Designing a minibinder against an SRPBCC family protein

The site on this SRPBCC family protein combines a helical stretch rich in aromatic and aliphatic side chains with nearby loops, and it carries several positive charges. The chemical problem for a binder was to cover the greasy surface while accommodating the polar groups around it. Nothing was tested at the bench, so all structures and binding outcomes here are computed predictions.

Target sequence: MPTRWYPVEAADDSLLTTASLYLTRSVDVPHPAEETWAALTDDSGPAHWTKGVKRLTWTSPRPFGVGTTREVETAGGFVLRERFYRWDEGHRKTFTVVASTRNLFRHLVEDYVVESTPDGSRLTWQWAGELNHPWSYLKPVLKRLVLEPTARSHIDGLPAHMAAKR

Starting minibinder, 83 residues: DESSSSSSEEEADRLLFEIFRLLIQLVEKFESSSSSSSSEDAYDKVRSIFFRLVQVLSTEAFSGNGISQLKELLQELRELLQR

Backbone model:
Amino acid sequence: MPTRWYPVEAADDSLLTTASLYLTRSVDVPHPAEETWAALTDDSGPAHWTKGVKRLTWTSPRPFGVGTTREVETAGGFVLRERFYRWDEGHRKTFTVVASTRNLFRHLVEDYVVESTPDGSRLTWQWAGELNHPWSYLKPVLKRLVLEPTARSHIDGLPAHMAAKR
Amino acid sequence: DESSSSSSEEEADRLLFEIFRLLIQLVEKFESSSSSSSSEDAYDKVRSIFFRLVQVLSTEAFSGNGISQLKELLQELRELLQR
């Protein structure tokens, strides 16, 4: 069967404060901010440590920046097309989802901030979304079954992954 | 109320309503439970059912195949709620 793509409306920073479905998580990383950023922007890094990501493909050439695109296949079997609208090299990147193989999301934005700390660095992640009807009735289900496990494997798993590479 | 084609859409709506209700009920059960062992197997099954439901509703929600798949998902959810 041919893969069907559904448009997802591009969103912006206003979603981070207005979204009805929102999650944020921070983790301290015992490595310099530069190493944390390299792990986040590696060709296949997230796919190696995040159980929620089956495959990740950058669909723009390097160097990355605003307008960079990426495709992520989730462990749930659906694919997201992402477009970055903020790219502060070494410090912050933010994307909006623009298409998906499932008609689940109306809007989806993710934001990643890396800060230096005295003992290494800190990664802060924000996930903001709106669901299409009728999925909007199942926000707590999506949050409990998908988002929280993904955050744990993605955000909390990064320090362990970086340590193992030593 | 009595039309067969209208009855098909009504059946799909009833199945979907019950599936949503049971999904919410199971998630609430997981949140109130601190158990870990065999609960993880049930959790994975509920997550699989959720993604399969998204697939059905994204493609052919109210076709004959769609209704058959909704009935299967509902039966699986009912079995999970037994224990």
């Amino acid at each position: 069967m041919p893969t069907r793509w559904y448009p997802v409306e591009a969103a912006d920073d206003s979603l981070l404060t207005t979204a009805s479905l929102y999650l944020t998580r921070s983790v301290d990383v015992p490595h310099p901010a530069e190493e944390t950023w390299a792990a986040l922007t590696d060709d296949s890094g997230p796919a190696h440590w995040t159980k929620g990501v089956k495959r990740l493909t950058w669909t723009s050439p390097r160097p990355f920046g605003v307008g960079t695109t990426r495709e992520v296949e989730t462990a749930g079997g659906f694919v997201l097309r992402e477009r970055f609208y903020r790219w502060d090299e070494g410090h912050r990147k933010t994307f909006t989802v623009v298409a998906s193989t499932r008609n689940l999301f109306r809007h989806l934005v993710e934001d990643y901030v890396v800060e230096s700390t005295p003992d290494g660095s800190r990664l802060t992640w924000q996930w903001a979304g709106e669901l299409n009807h009728p999925w909007s009735y199942l926000k707590p289900v999506l949050k409990r079954l998908v988002l929280e496990p993904t955050a744990r494997s993605h955000i909390d798993g990064l320090p362990a992954h970086m340590a193992a590479k030593r | 109320d009595e039309s067969s084609s209208s009855s098909s859409e009504e059946e799909a709506d009833r199945l979907l309503f019950e599936i949503f209700r049971l999904l919410i009920q199971l998630v609430e059960k997981f949140e109130s439970s601190s158990s870990s062992s065999s609960s993880e197997d049930a959790y994975d099954k509920v997550r699989s059912i959720f993604f399969r439901l998204v697939q059905v509703l994204s493609t052919e929600a109210f076709s004959g195949n769609g209704i058959s798949q909704l009935k299967e998902l509902l039966q699986e959810l009912r079995e999970l709620l037994q224990r």

The binder met the target with two helices. At each step, a script chose edits and applied them to the best design so far.

Step 1 changed the binder's Val27 to Leu and Phe51 to Leu. Val27, in the first helix, had touched the target's Val141 and Arg144, and Phe51, in the second, its Gly76 and Val146. The binder was predicted to be looser than the starting design, which was retained. The complex could not be modelled reliably, leaving the cause unclear.

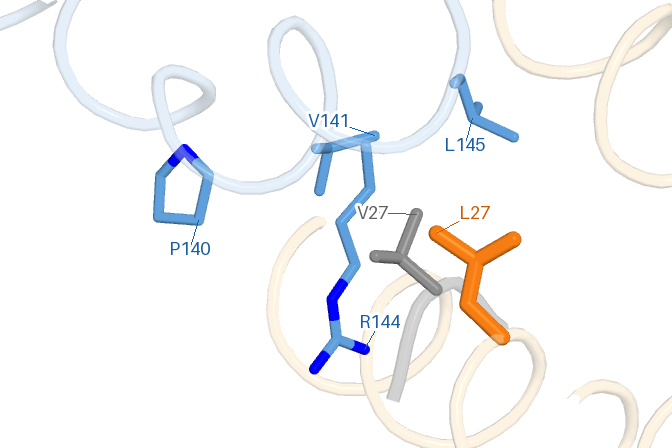
Val27 to Leu near the target's Val141 and Arg144, with the old side chain in gray, the new one in orange and target residues in blue. Each close-up shows one of several predicted models, with close polar atoms joined by dashes; only those that persist from model to model count as bonds in the text.

Step 2 changed Val27 to Met and Arg47 to Asn. Val27 had sat against the target's Val141 and Arg144, and Arg47, in the second helix, against its Leu145. With these edits in place, the target was predicted to be engaged worse, and they were dropped. No dependable structure emerged to show why.

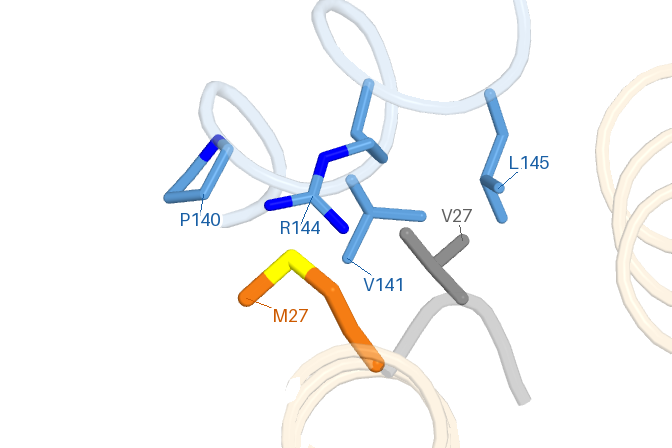
Val27 to Met, with the target's Pro140, Val141, Arg144 and Leu145.

Step 3 changed Tyr43 to Ala and Ser58 to Tyr in the second helix. Tyr43 had hydrogen-bonded to the target's backbone at Arg144 and Leu145 and rested on Leu145, while Ser58 had hydrogen-bonded to the target's Tyr6 and Asn103. Predicted binding after these edits was weaker, and they were discarded. The binder's placement was uncertain, so lost hydrogen bonds or crowding by the new ring were only possibilities.

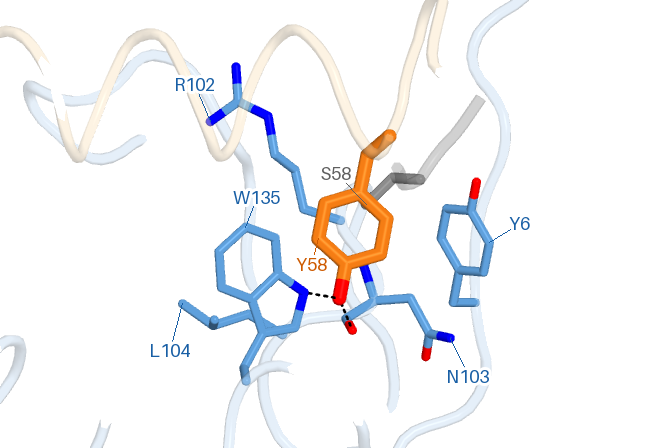
Ser58 to Tyr near the target's Tyr6, Arg102 and Asn103.

Step 4 changed Leu23 to Phe in the first helix and Leu53 to Gln in the second. The leucines had touched the target's Leu138 and Trp135, respectively. The computed consequence was weakened binding, so the starting design stayed. Extra bulk or a polar amide might have disturbed hydrophobic packing, but there was no trustworthy model to check.

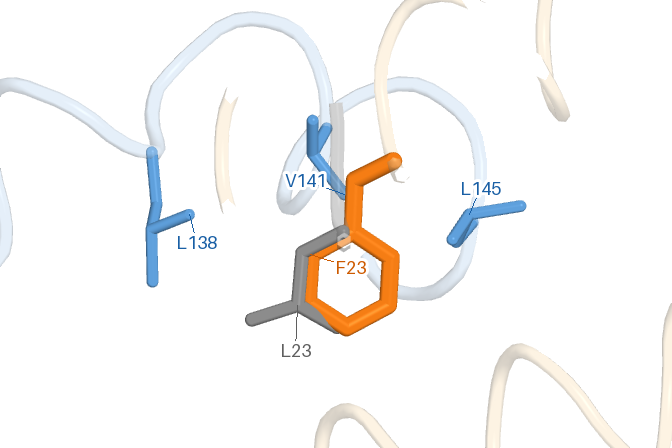
Leu23 to Phe, with the target's Leu138, Val141 and Leu145.

Step 5 changed Phe17 to Trp and Glu31 to Lys in the first helix. Phe17 had made no consistent contact, and Glu31 had lain against the target's Arg144. The binder was predicted to be far tighter and became the best design so far. Trp17 reached the target's Tyr137, while Lys31 had no settled partner. The binder's Leu23 and Val54 also picked up the target's Val141 and Phe78, respectively. The larger ring plausibly extended the aromatic packing, although neither edit was tried alone.

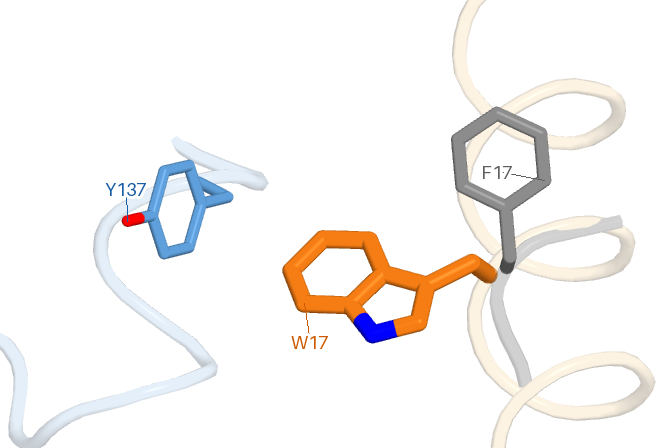
Phe17 to Trp beside the target's Tyr137.

Step 6 changed Leu57 to Tyr in the second helix, where the leucine had touched the target's Trp135. With this edit in place, the target was predicted to be engaged better, and the edit was kept. Tyr57 covered both Pro134 and Trp135 of the target. The binder's Leu16 also reached that proline, while its Val54 left the target's Phe78. Aromatic rings often stack well against proline and tryptophan, which may explain the gain.

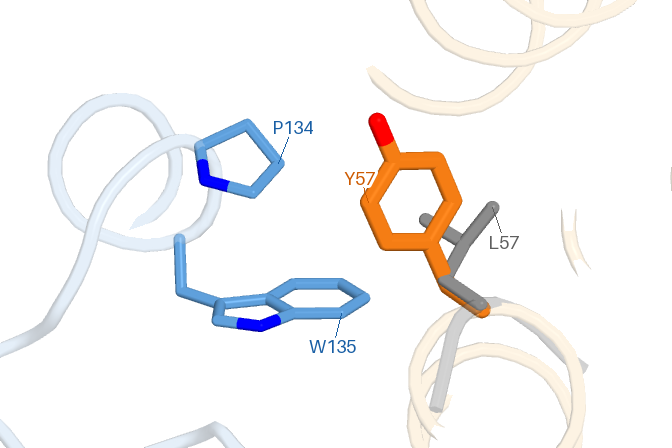
Leu57 to Tyr beside the target's Pro134 and Trp135.

Step 7 changed Tyr43 to Lys and Ser58 to Asp. Tyr43 had touched the target's Leu145 and hydrogen-bonded to its Arg144 backbone, and Ser58 had met its Tyr6, Arg102 and Asn103. Modelled binding afterwards was stronger, and both edits were carried forward. Lys43 only grazed the target's Leu145, which the binder's Phe30 now reached. Asp58 lost the hydrogen bond to the target's Tyr6, kept the one to its Asn103 backbone, and nestled against both residues. A small acid may have suited the loop bearing the target's Arg102, but the two edits could not be separated.

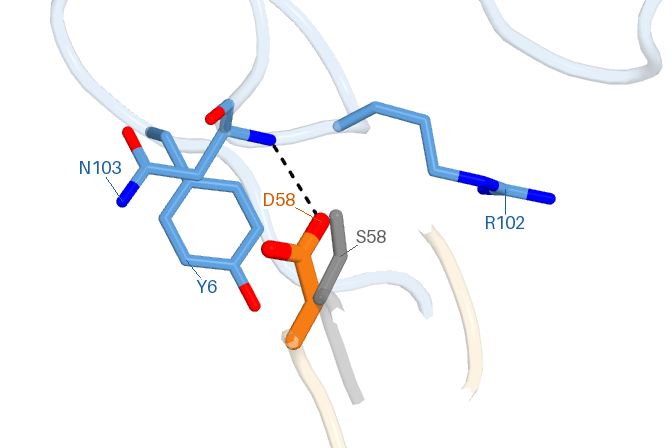
Ser58 to Asp, with the target's Tyr6, Arg102 and Asn103.

Step 8 changed Phe20 to Trp in the first helix and Gln55 to Ser in the second. Phe20 had sat among the target's Pro134, Trp135, Tyr137 and Leu138, and Gln55 had hydrogen-bonded to its Arg102. The predicted consequence was greatly weakened binding, and the pair was rejected. Trp20 lost the target's Trp135, and Ser55 scarcely reached its Arg102. An oversized ring, a side chain too short for the hydrogen bond, or both could have been responsible.

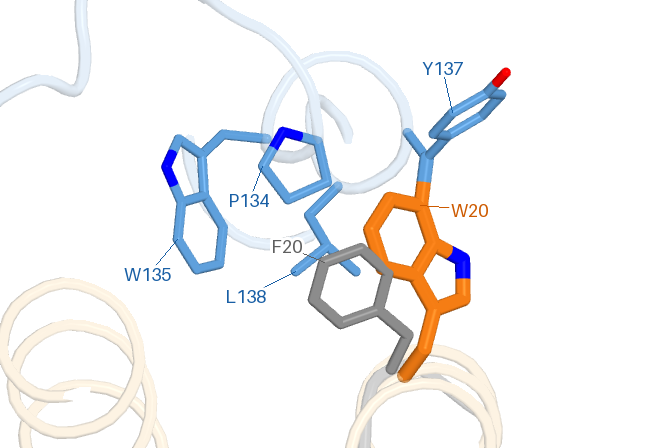
Phe20 to Trp among the target's Pro134, Trp135, Tyr137 and Leu138.

Step 9 changed Leu16 to Gly in the first helix. The leucine had only brushed the target's Pro134. The binder was predicted to be far looser than the best design so far, so leucine stayed. Gly16 made no lasting contact, and the binder's Gln55 lost its packing against the target's Arg102. These small changes hardly explained the result, and glycine's flexibility may instead have destabilized the helix.

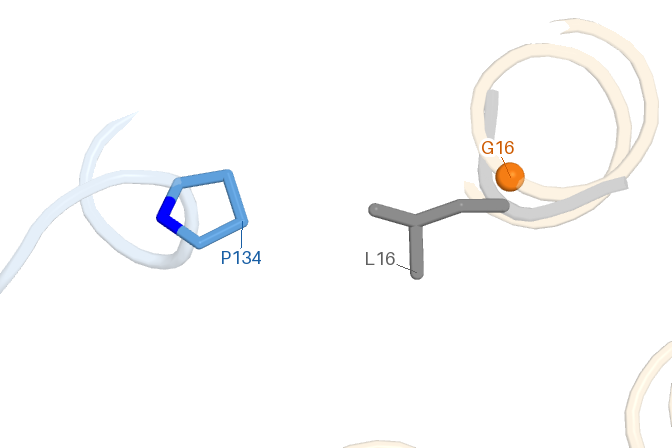
Leu16 to Gly near the target's Pro134.

Step 10 changed Ile24 to Leu and Gln55 to Glu. Ile24, in the first helix, had touched the target's Leu138, and Gln55 had hydrogen-bonded to its Arg102. With these edits in place, modelled engagement of the target improved, and both were kept. Leu24 spanned the target's Leu138 and Pro140, and Glu55 formed a salt bridge with its Arg102. Wider hydrophobic coverage and charge pairing were both plausible contributors.

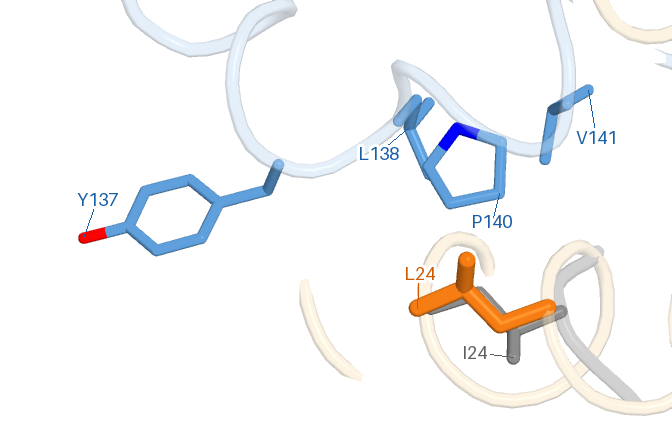
Ile24 to Leu near the target's Leu138 and Pro140.

Step 11 changed Phe51 to Leu and Val54 to Ile, about a turn apart in the second helix. Phe51 had covered the target's Gly76, Phe78 and Val146, and Val54 its Arg102 and Trp135. Binding after these edits was computed to be weaker, and neither was kept. Leu51 merely skimmed the target's Gly76, while Ile54 added a contact with its Leu104. Losing the ring's packing may have outweighed that addition.

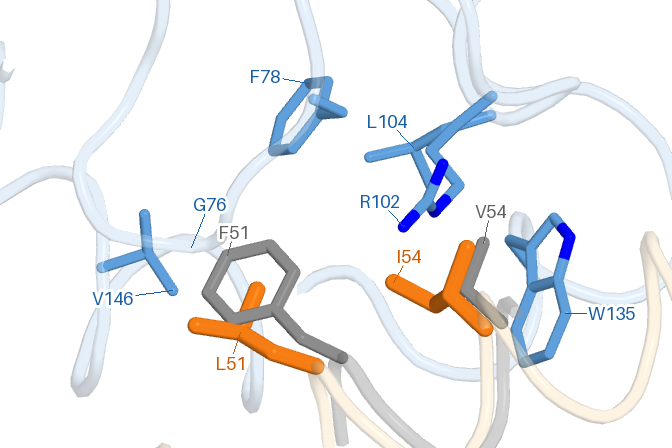
Phe51 to Leu and Val54 to Ile, with the target's Gly76, Phe78, Arg102, Leu104, Trp135 and Val146.

Step 12 paired Glu9 to Leu with Val54 to Ile. Glu9, in the first helix, had no regular partner, and Val54 had touched the target's Arg102 and Trp135. The expected consequence was roughly preserved binding, so the best design so far stood. Leu9 remained out of contact, and Ile54 again reached the target's Leu104. Either both edits mattered little or their effects cancelled.

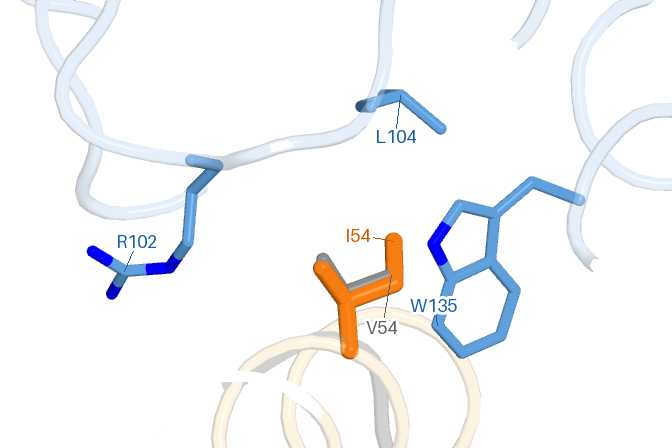
Val54 to Ile, with the target's Arg102, Leu104 and Trp135.

Step 13 changed only Val54 to Ile, at the same spot against the target's Arg102 and Trp135. The binder was predicted to be about on par with the best design so far, and valine was retained. The added contact with the target's Leu104 returned, suggesting that it was worth little here and that the Glu9 edit had also been nearly neutral.

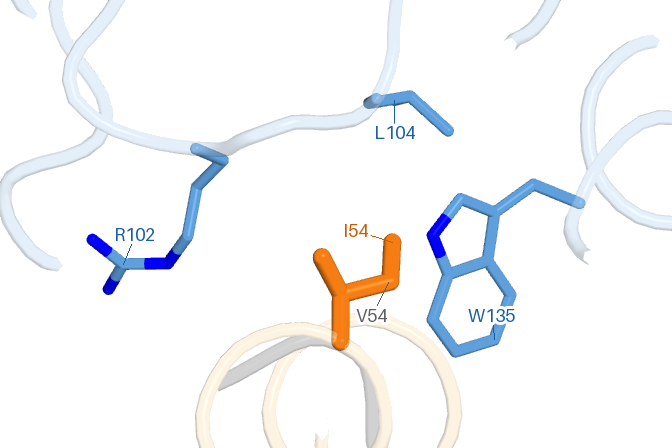
Val54 to Ile beside the target's Arg102, Leu104 and Trp135.

Step 14 changed Phe51 to Asn and Tyr57 to Phe. Phe51 had rested on the target's Gly76, Phe78 and Val146, and Tyr57 on its Pro134 and Trp135. With these edits in place, the target was predicted to be engaged far worse, and they were dropped. No reliable bound structure was obtained. A polar amide facing a hydrophobic patch seemed the likelier cause, though the missing hydroxyl could not be excluded.

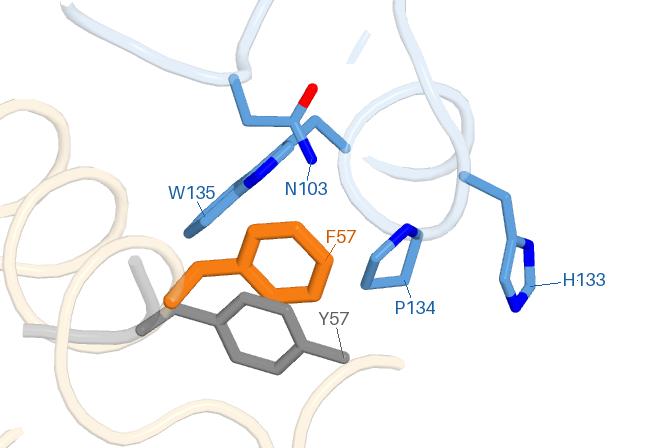
Tyr57 to Phe near the target's Asn103, His133, Pro134 and Trp135.

Step 15 changed Asp44 to Ser and Glu55 to His in the second helix. Asp44 had made no persistent contact, whereas Glu55 had held the salt bridge to the target's Arg102. Predicted binding afterwards was weaker, and both acids stayed. Ser44 found no partner, and His55 still touched and hydrogen-bonded to the arginine. Losing the charge pair was the likely cost, although removing Asp44 might also have reduced attraction to this positive site.

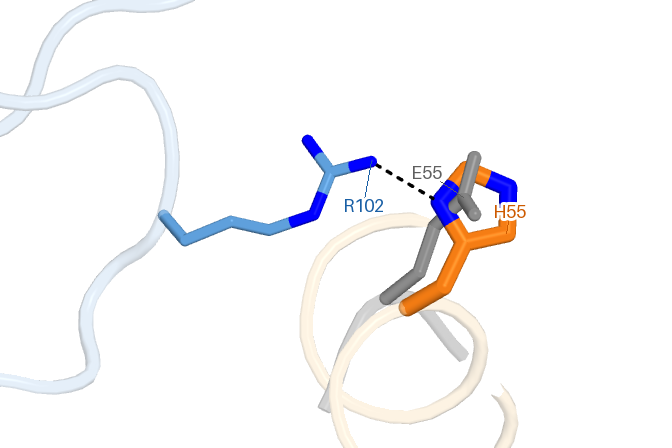
Glu55 to His beside the target's Arg102.

Step 16 changed Phe51 to Leu and Val54 to Ala. The ring had met the target's Gly76, Phe78 and Val146, and the valine its Arg102 and Trp135. The modelled consequence was sharply weakened binding, and the edits were discarded. Leu51 just reached the target's Gly76, and Ala54 retained only its contact with the target's Trp135. The smaller side chains probably left this face underpacked.

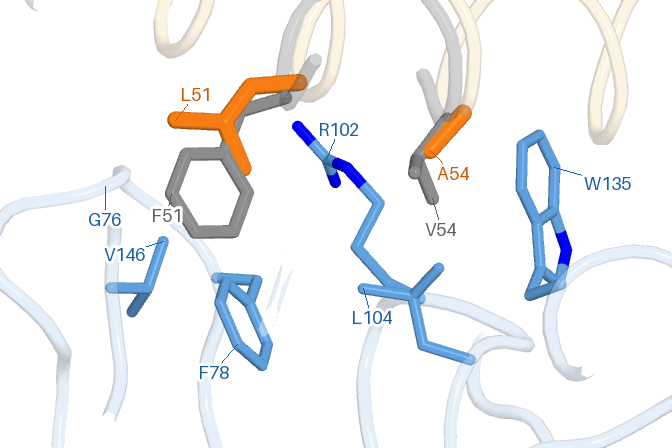
Phe51 to Leu and Val54 to Ala near the target's Gly76, Phe78, Arg102, Trp135 and Val146.

Step 17 changed Leu23 to Ser and Leu24 to Lys. Both leucines had touched the target's Leu138, and Leu24 also its Pro140. The binder was expected to be far looser, so the leucines remained. Ser23 touched the target's Val141 instead, and Lys24 made only glancing contact with its Tyr137, Leu138 and Val141. Together, the polar replacements presumably covered this greasy helix poorly.

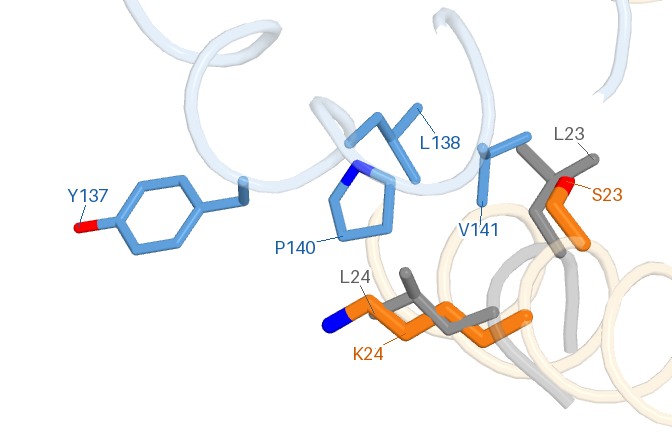
Leu23 to Ser and Leu24 to Lys, with the target's Tyr137, Leu138, Pro140 and Val141.

Step 18 changed only Phe51 to Leu, where the ring had lain against the target's Gly76, Phe78 and Val146. With this edit in place, predicted engagement was far worse, and phenylalanine was retained. Leu51 kept only a faint contact with the target's Gly76, suggesting that it lacked the reach to cover the patch. This edit could therefore account for the losses in steps 1, 11 and 16, although its partners in steps 1 and 11 may have softened the effect.

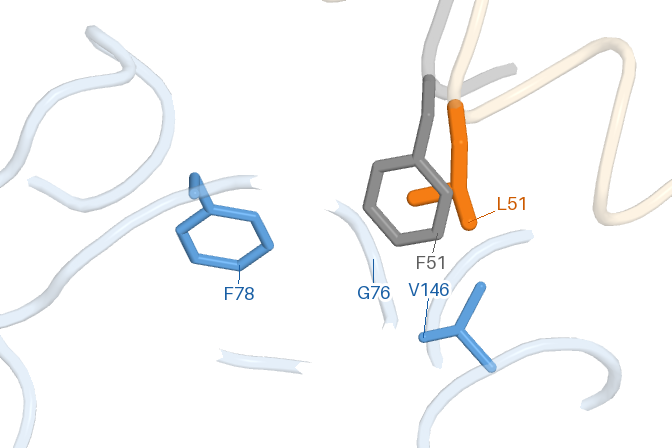
Phe51 to Leu, with the target's Gly76, Phe78 and Val146.

The best design overall came from step 10. It carried Phe17 to Trp, Ile24 to Leu, Glu31 to Lys, Tyr43 to Lys, Gln55 to Glu, Leu57 to Tyr and Ser58 to Asp. Its interface was modelled with confidence, and it was predicted to bind far better than the starting design.

Final sequence: DESSSSSSEEEADRLLWEIFRLLLQLVEKFKSSSSSSSSEDAKDKVRSIFFRLVEVYDTEAFSGNGISQLKELLQELRELLQR

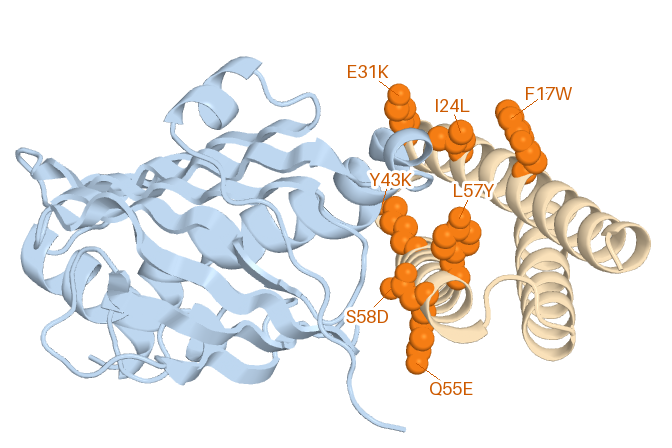
The final complex, with the target in pale blue, the binder in pale orange and side chains that differ from the start as orange spheres.

The predictions favored a broad hydrophobic face. On the binder's first helix, Phe20, Leu23, Leu24, Val27 and Phe30 covered the target from Pro134 to Leu145, helped by Val46, Phe50 and Leu53 on the binder's second helix. Single edits gave the clearest support to aromatic rings at binder position 51, against the target's Phe78 and Val146, and position 57, against its Pro134 and Trp135. Position 54 accepted valine or isoleucine. The binder's Trp17 and Lys31 arrived with the largest predicted gain, but the final contacts did not explain it, since Trp17 was no longer among them and Lys31 lay near the like charge of the target's Arg144.

At the polar edge, the predictions favored designs with Glu55 paired to the target's Arg102 and Asp58 at its Asn103 backbone, though each arrived alongside another edit. They argued against glycine at binder position 16 and against removing the ring at 51. Less certainly, because the edits came in pairs, they also disfavored polar side chains at 23 and 24, tryptophan at 20, and serine or histidine at 55.